Side-chain replacements in a minibinder against a Fusarium ASCH domain-containing protein

Target, an ASCH domain-containing protein from Fusarium: MAPSSNSAPARSSTDVLLAIKQQHLANIISREKNHEYRKYRLKDGVSRLWLYETGDGGGSSSITHIAIIPPNTRHEPGSVPTEPPGIGNEDFNAGRKESKYGYPILELYELMNPVTLDEMKTRWGMGGAPMGRQYVRSDLWEDRWGEREEERAEKVNKVF

Starting minibinder: MLTNEEKKRIDRILIAESKILMEEVEMAEDGDSPEGEALHDDLYDIYHAAKNELDRILAEEAAQ

Predicted starting complex, target first:
């Protein structure tokens, strides 16, 4: 058991923090984008993507949403189903994206209290915006998601 | 003792190189091993320490 104040915090093995541009997040919210595409393979068992909306184009510079993905589905080019269609799916399958892996988005939750960049720095020990994939600290996970469904009802709203 | 110009030069190099190395770790077969995760964390810290220092120096210069 790690102390709460002066040691490296435990990290969730199932939740990763990723940066995403405002327009791509809007496309997920509208369900026009139904997969997230990345160059790296997420370890089997990773099932939640914490989405930091970048400040580009008027974005919030905050963690605003959590997407649920299958714990074991890691599509490679050619394997994303043609139905339902989604933004980027055809380009990914044709090898036109630099991304090597695709992750179906099954559900989306909105944080009732987004985690701003300032809070990430001052409370959650981050130097700045996320880079690549970063496992979410267990204490942030408990604060904004929580193990019990009853806790989540006060922390997140299901978008779909 | 480094001058502000030397610090900015070093910070720009660290930002660029740490970003490249983070991507390489992320794409490596063993990048999510304990050693790969530790390296990624170190590079993340280097990136942001350098970026924060560079931004601070530039803000000070703009205020002069």
């Amino acid at each position: 058991m790690a102390p709460s104040s002066n040691s490296a915090p435990a990290r969730s093995s199932t939740d990763v923090l990723l940066a995403i541009k405002q327009q791509h997040l809007a496309n997920i919210i509208s369900r026009e984008k139904n997969h997230e595409y990345r160059k790296y393979r997420l370890k089997d068992g990773v099932s939640r993507l914490w989405l930091y909306e970048t400040g580009d184009g008027g974005g919030s510079s905050s963690i605003t949403h959590i997407a649920i993905i299958p714990p074991n589905t890691r599509h490679e080019p050619g394997s994303v189903p043609t139905e339902p269609p989604g933004i980027g799916n055809e380009d990914f399958n044709a090898g036109r994206k630099e991304s090597k892996y695709g992750y179906p988005i099954l559900e989306l939750y909105e944080l009732m209290n987004p985690v701003t960049l300032d809070e990430m720095k001052t409370r959650w020990g981050m130097g700045g915006a996320p880079m690549g994939r970063q496992y979410v600290r267990s204490d942030l996970w408990e604060d904004r998601w929580g193990e019990r469904e009853e806790e989540r009802a006060e922390k997140v709203n299901k978008v779909f | 003792m480094l001058t502000n110009e030397e610090k900015k030069r070093i910070d720009r190099i660290l930002i660029a190189e740490s970003k490249i190395l983070m991507e390489e770790v992320e794409m490596a077969e063993d990048g999510d091993s304990p050693e790969g995760e530790a390296l990624h964390d170190d590079l993340y810290d280097i990136y942001h320490a350098a970026k924060n220092e560079l931004d601070r120096i530039l803000a000070e210069e703009a205020a002069q």

All structures and changes in binding here come from computation, not from measurement.

1. Problem: Does the H48W variant, altered in helix 2, retain less predicted affinity than the starting design? Solution: No, it holds far more. Like the histidine, binder Trp48 lies against target Gly127, Gly128 and Ala129 and hydrogen-bonds to the Ala129 backbone, which binder Tyr44 now bonds to as well. The broader ring probably covers this glycine-rich loop better while still supplying an NH donor. This variant becomes the current lead.

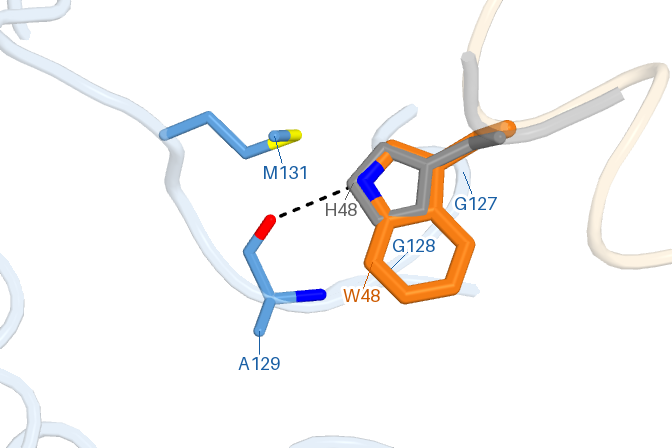
H48W beside target Gly127, Gly128, Ala129 and Met131, with the old side chain gray, the new one orange and target residues blue. Only one of the repeated predictions is pictured each time, with dashes for its possible hydrogen bonds; some don't hold up in repeat predictions, and the text doesn't count them.

2. Problem: With Y44A in helix 2, is the binder expected to hold onto the target as well as before? Solution: No, it holds on far less well, and the model cannot place it reliably. Binder Tyr44 hydrogen-bonds to the backbone of target Gly128 and Ala129 and rests against Pro130, Met131 and Gln134. Alanine has neither ring nor hydroxyl, which plausibly explains the loss.

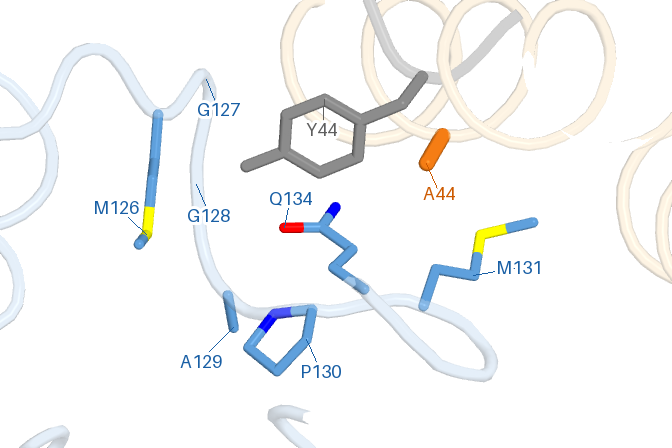
Y44A with the target stretch from Met126 to Met131, and Gln134.

3. Problem: Estimate whether E26L, in helix 1, improves, impairs or maintains binding. Solution: It likely improves it. Binder Leu26 keeps the glutamate's contacts with target Tyr40 and Gly132 and adds Arg133, suggesting that a nonpolar side chain suits this patch. Elsewhere, binder His40 reaches target Gly132, and target Met131 gains binder Trp48 as a partner while its contact with binder Lys19 fades. E26L joins H48W in the current lead.

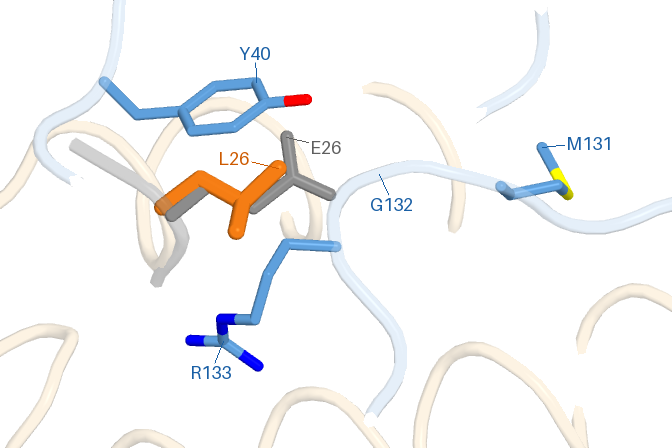
E26L among target Tyr40, Gly132 and Arg133.

4. Problem: Does D41E, in helix 2, reduce predicted binding? Solution: No, binding holds. Binder Asp41 only grazes target Arg11, whereas the longer glutamate forms a salt bridge with it. Meanwhile, a backbone hydrogen bond from binder Asp32 to target Lys43 is lost. The changes may cancel, or the bridge may be worth little. Asp41 stays.

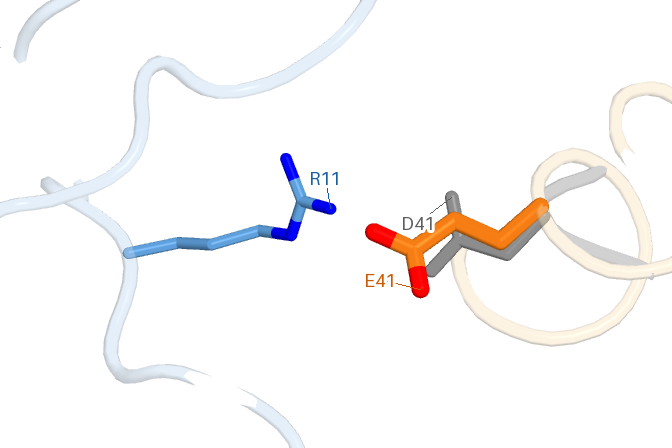
D41E next to target Arg11.

5. Problem: Could you check whether W48Q, in helix 2, gives the target a stronger predicted partner than the current lead? Solution: No, it gives a far weaker one, with no dependable bound arrangement. Glutamine can donate a hydrogen bond, but it lacks the flat face that binder Trp48 spreads over target Gly127, Gly128, Ala129 and Met131. A donor alone appears insufficient.

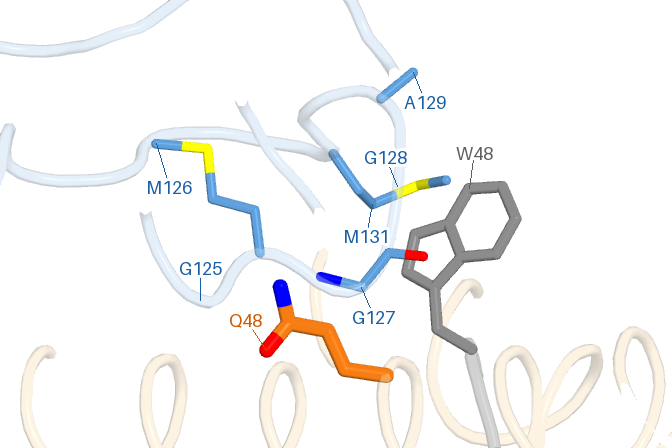
W48Q with target Gly125 through Ala129, and Met131.

6. Problem: What does D32N, in the loop between the binder's helices, do to binding? Solution: It is predicted to strengthen binding. Binder Asn32 still touches target Lys43 and bonds to it through its own backbone, and it adds hydrogen bonds to target Arg133 and the backbone of target Arg41. An amide can donate to a backbone carbonyl, as a charged aspartate cannot, which may explain the gain. The current lead is now H48W+E26L+D32N.

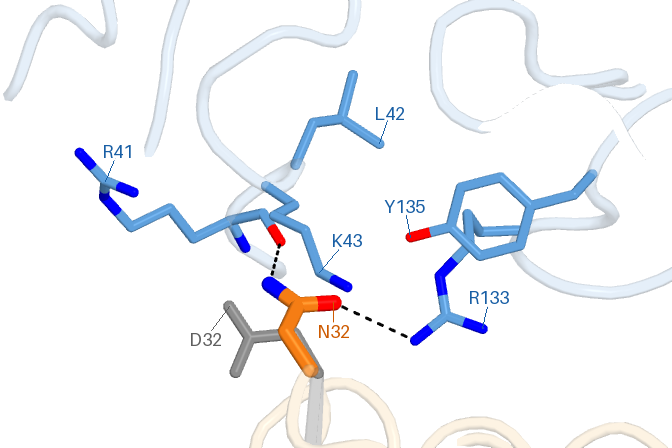
D32N beside target Arg41, Lys43 and Arg133.

7. Problem: Does the H40W variant, altered in helix 2, retain less computed affinity than the current lead? Solution: Yes, it retains less. Binder His40 touches target Gly132, but tryptophan meets Met131 and Gln134 instead, and binder Tyr44 loses contact with target Pro130. The bulky ring may intrude on the surface that Tyr44 uses.

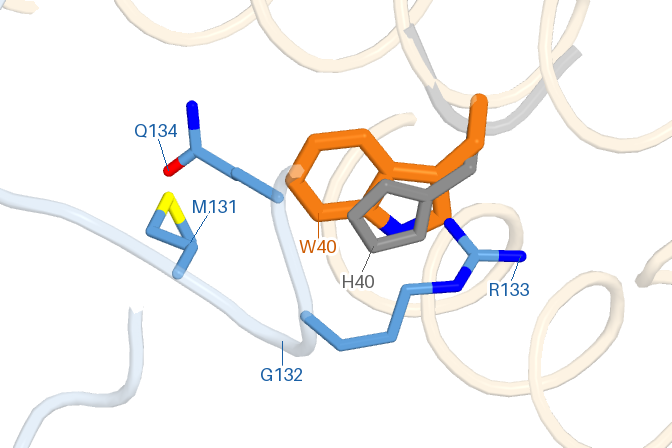
H40W with target Met131 through Gln134.

8. Problem: With K19M in helix 1, does the modelled binder still hold on as well as before? Solution: Yes, about as well. Lysine and methionine both merely brush target Met131, so the more hydrophobic side chain seems to find little to bury. The current lead keeps Lys19.

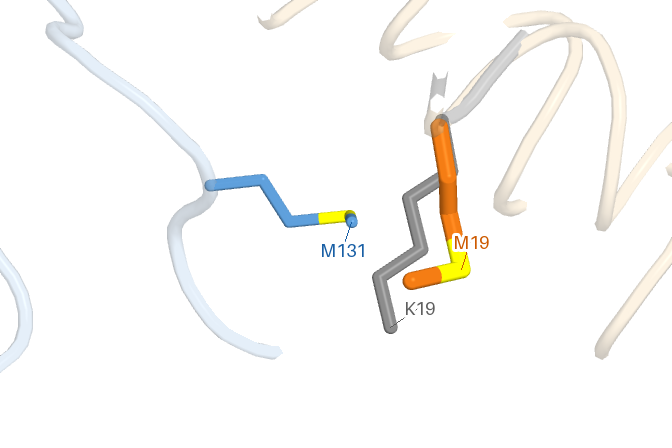
K19M near target Met131.

9. Problem: Estimate whether W48K, in helix 2, improves, impairs or maintains binding. Solution: It likely impairs it severely, and the binder's placement becomes uncertain. A flexible, charged lysine is presumably a poor substitute for the ring lying along target Gly127 to Ala129. As with glutamine, the result points to a need for an aromatic surface.

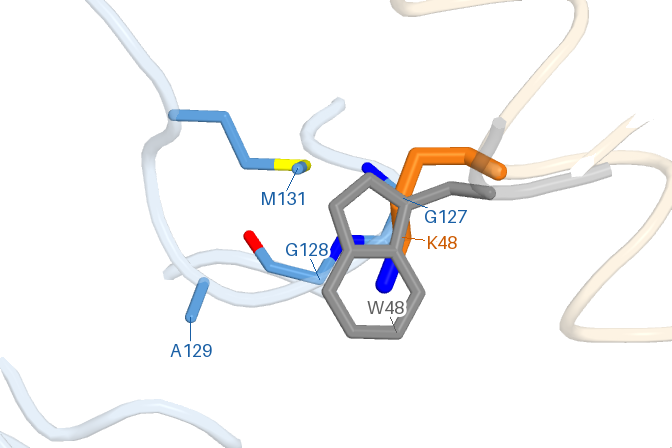
W48K laid onto the earlier design's pose, with target Gly127, Gly128, Ala129 and Met131.

10. Problem: Does E37R, in helix 2, reduce computed binding? Solution: No, binding holds. Binder Glu37 forms a salt bridge with target Lys43 and both touches and hydrogen-bonds to target Tyr135; arginine keeps only the packing against Tyr135. Binder Asn32 loses a backbone bond to target Lys43 and binder His40 leaves target Gly132, while binder Tyr44 gains target Met126. The glutamate's polar bonds seem dispensable, but the replacement is not carried forward.

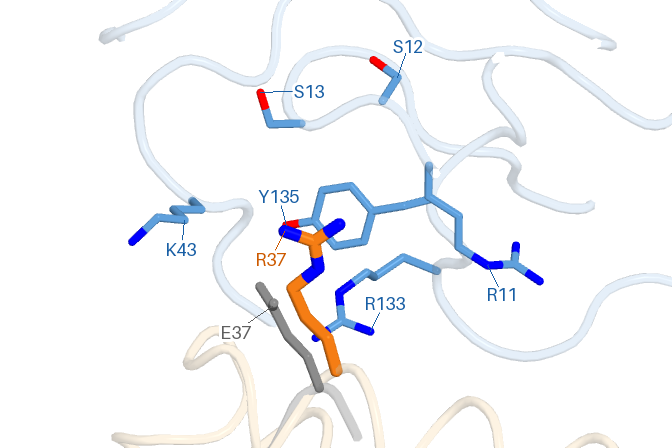
E37R with target Arg11, Lys43, Arg133 and Tyr135.

11. Problem: Could you check whether N32Y, in the binder's loop, makes a stronger predicted partner than the current lead? Solution: No, it makes a weaker one. Tyrosine leans on target Arg41 and Lys43 but makes none of the asparagine's hydrogen bonds, and the backbone of binder Gly31 loses its bond to target Arg133. Bulk apparently cannot replace well-placed polar groups here.

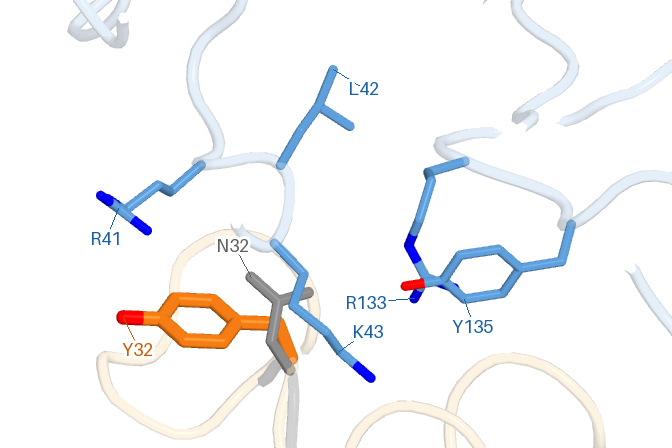
N32Y beside target Arg41, Lys43 and Arg133.

12. Problem: What does H40F, in helix 2, do to binding? Solution: Nothing notable; predicted binding holds steady. Phenylalanine keeps the histidine's contact with target Gly132 and adds Met131. Unlike tryptophan, it leaves the contacts of binder Tyr44 intact, which may be why it is tolerated. His40 remains in the current lead.

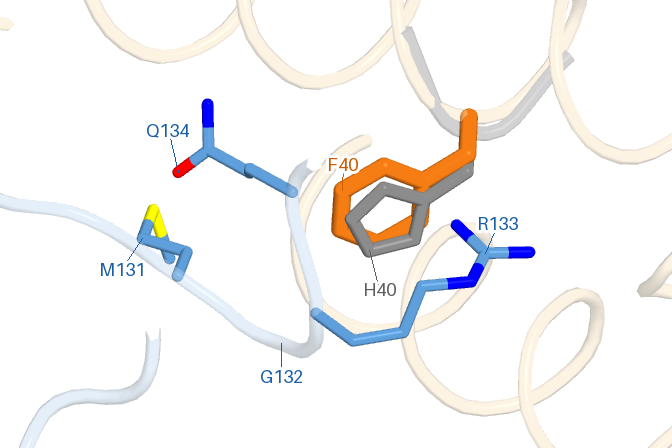
H40F with target Met131 through Gln134.

13. Problem: Does the L26F variant, altered in helix 1, retain less predicted affinity than the current lead? Solution: Yes, it retains far less. Phenylalanine touches target Tyr40, Gly132 and Arg133 just as leucine does. However, binder Gly31 and Asn32 lose their hydrogen bonds to target Arg133, and binder His40 parts from target Gly132. The larger, rigid ring probably disturbs the fit around it.

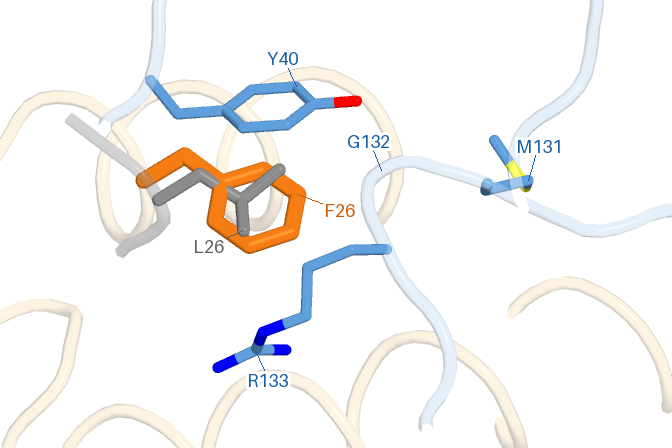
L26F among target Tyr40, Gly132 and Arg133.

14. Problem: With H40V in helix 2, is the binder expected to hold on as well as before? Solution: Yes, about as well, although valine gives up target Gly132 and only skims Arg133 and Gln134. Binder Tyr44 gains target Met126 and trades a backbone partner, target Ala129, for Gly127. Binder Gly31 loses its bond to target Arg133, and binder Trp48 its contact with target Met131. Binder position 40 seems to contribute little directly, and the current lead is unchanged.

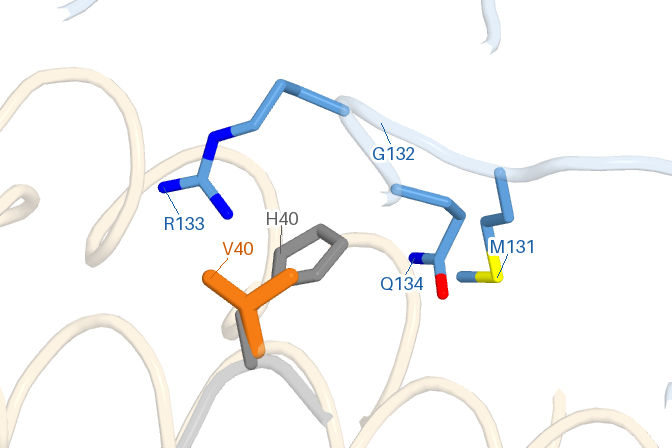
H40V with target Met131 through Gln134.

15. Problem: Estimate whether E37W, in helix 2, improves, impairs or maintains binding. Solution: It likely impairs it. Tryptophan spreads across target Val16, Arg133, Gln134 and Tyr135 without the glutamate's polar bonds. Binder Asn32 loses hydrogen bonds to target Lys43 and Arg133, and binder His40 leaves target Gly132. The tolerated E37R shares most of these losses, so the ring's bulk or the broken bond to Arg133 is the likelier cause.

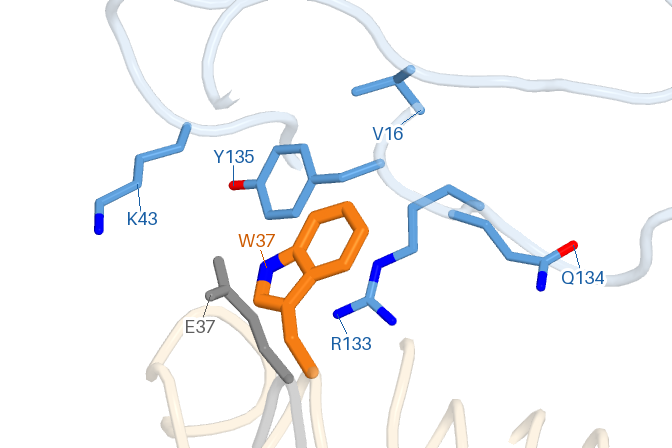
E37W with target Val16, Lys43 and Arg133 through Tyr135.

16. Problem: Does L26D, in helix 1, reduce predicted binding? Solution: Yes, it reduces it. Aspartate keeps target Tyr40 and forms a salt bridge with Arg133, but gives up the leucine's packing against Gly132 and Arg133. Binder His40 gains hydrogen bonds to the backbone of target Met131 and Arg133, while binder Asn32 loses its backbone bond to target Lys43. The new polar contacts apparently do not repay the loss of nonpolar surface.

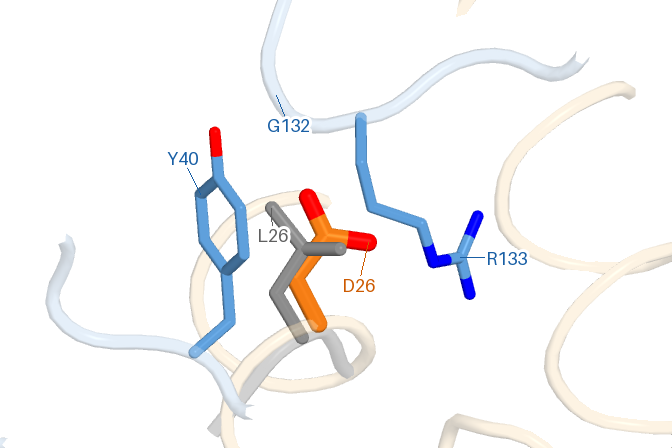
L26D among target Tyr40, Gly132 and Arg133.

17. Problem: Could you check whether L26Y, in helix 1, offers the target a stronger computed partner than the current lead? Solution: No, it offers a far weaker one. Tyrosine contacts target Tyr40 and Gly132 but, unlike leucine, misses Arg133. Binder His40 exchanges its contact with target Gly132 for a hydrogen bond to the Met131 backbone. Together with L26F, this suggests that an aromatic ring is the wrong shape for the space.

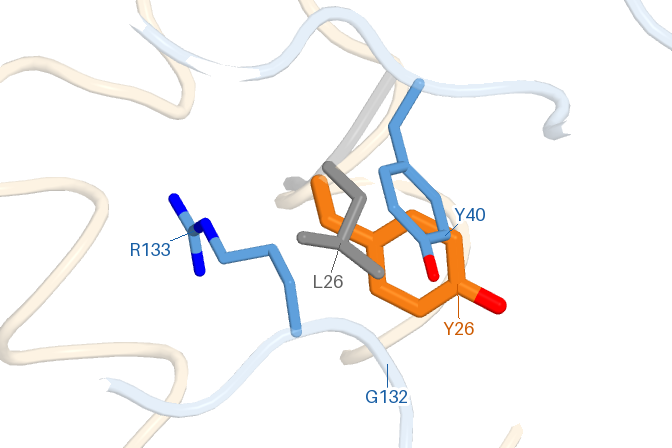
L26Y among target Tyr40, Gly132 and Arg133.

18. Problem: What does K19E, in helix 1, do to binding? Solution: It is predicted to weaken binding greatly. Glutamate settles against target Met131, which lysine hardly reaches, and binder Glu23 gains packing against target Lys39. Binder Gly31 and Asn32 lose their hydrogen bonds to target Arg133. Since methionine is tolerated here, adding a negative charge probably matters more than removing a positive one, though the contacts do not readily explain so large a drop.

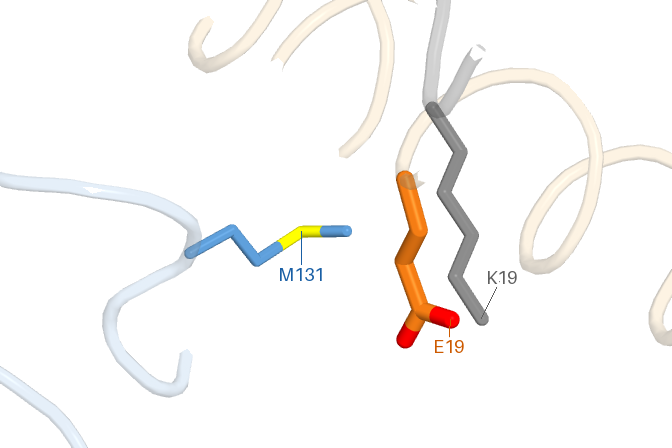
K19E near target Met131.

19. Problem: Does the Y44W variant, altered in helix 2, retain less modelled affinity than the current lead? Solution: Yes, it retains less. Tryptophan keeps target Met131, Gln134 and the bond to the Ala129 backbone, and adds Met126. It loses target Pro130 and the bond to Gly128, while binder Trp48 slips off target Met131. A different ring seems to do only part of the tyrosine's job.

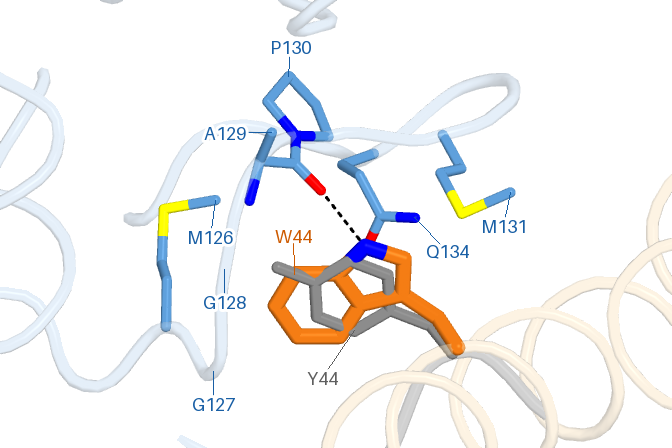
Y44W with the target stretch from Met126 to Met131, and Gln134.

The best design overall is H48W+E26L+D32N, which has a confidently modelled interface and is predicted to bind far better than the start. Its sequence: MLTNEEKKRIDRILIAESKILMEEVLMAEDGNSPEGEALHDDLYDIYWAAKNELDRILAEEAAQ

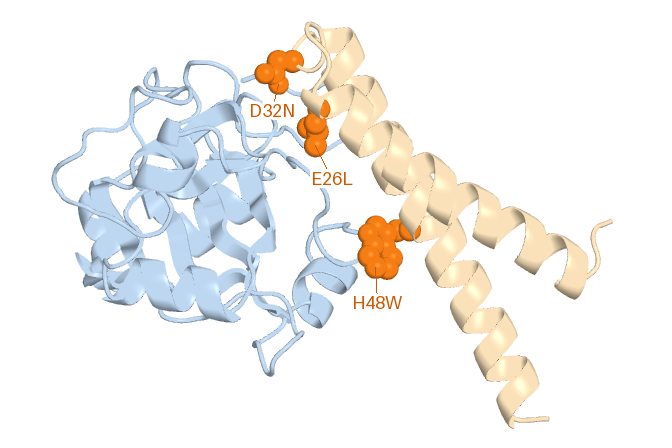
The whole final complex, with the target pale blue, the binder pale orange and the side chains that differ from the start as orange spheres.

Against this target, the predictions favor aromatic side chains in binder helix 2 that both cover the target loop from Gly127 to Met131 and hydrogen-bond to its backbone. Of those tried, tyrosine is best at position 44 and tryptophan at 48. They also favor a medium-sized aliphatic residue, leucine, at binder position 26 against target Tyr40, Gly132 and Arg133, and a small neutral amide, asparagine, at binder position 32 among target Arg41, Lys43 and Arg133.

Binder positions 19, 37, 40 and 41 accept some replacements without predicted gain, even when a contact or salt bridge is added. The predictions argue against removing the binder's ring at 44 or 48, and against aromatic or acidic residues at 26, tyrosine at 32, tryptophan at 37, 40 or 44, and glutamate at 19.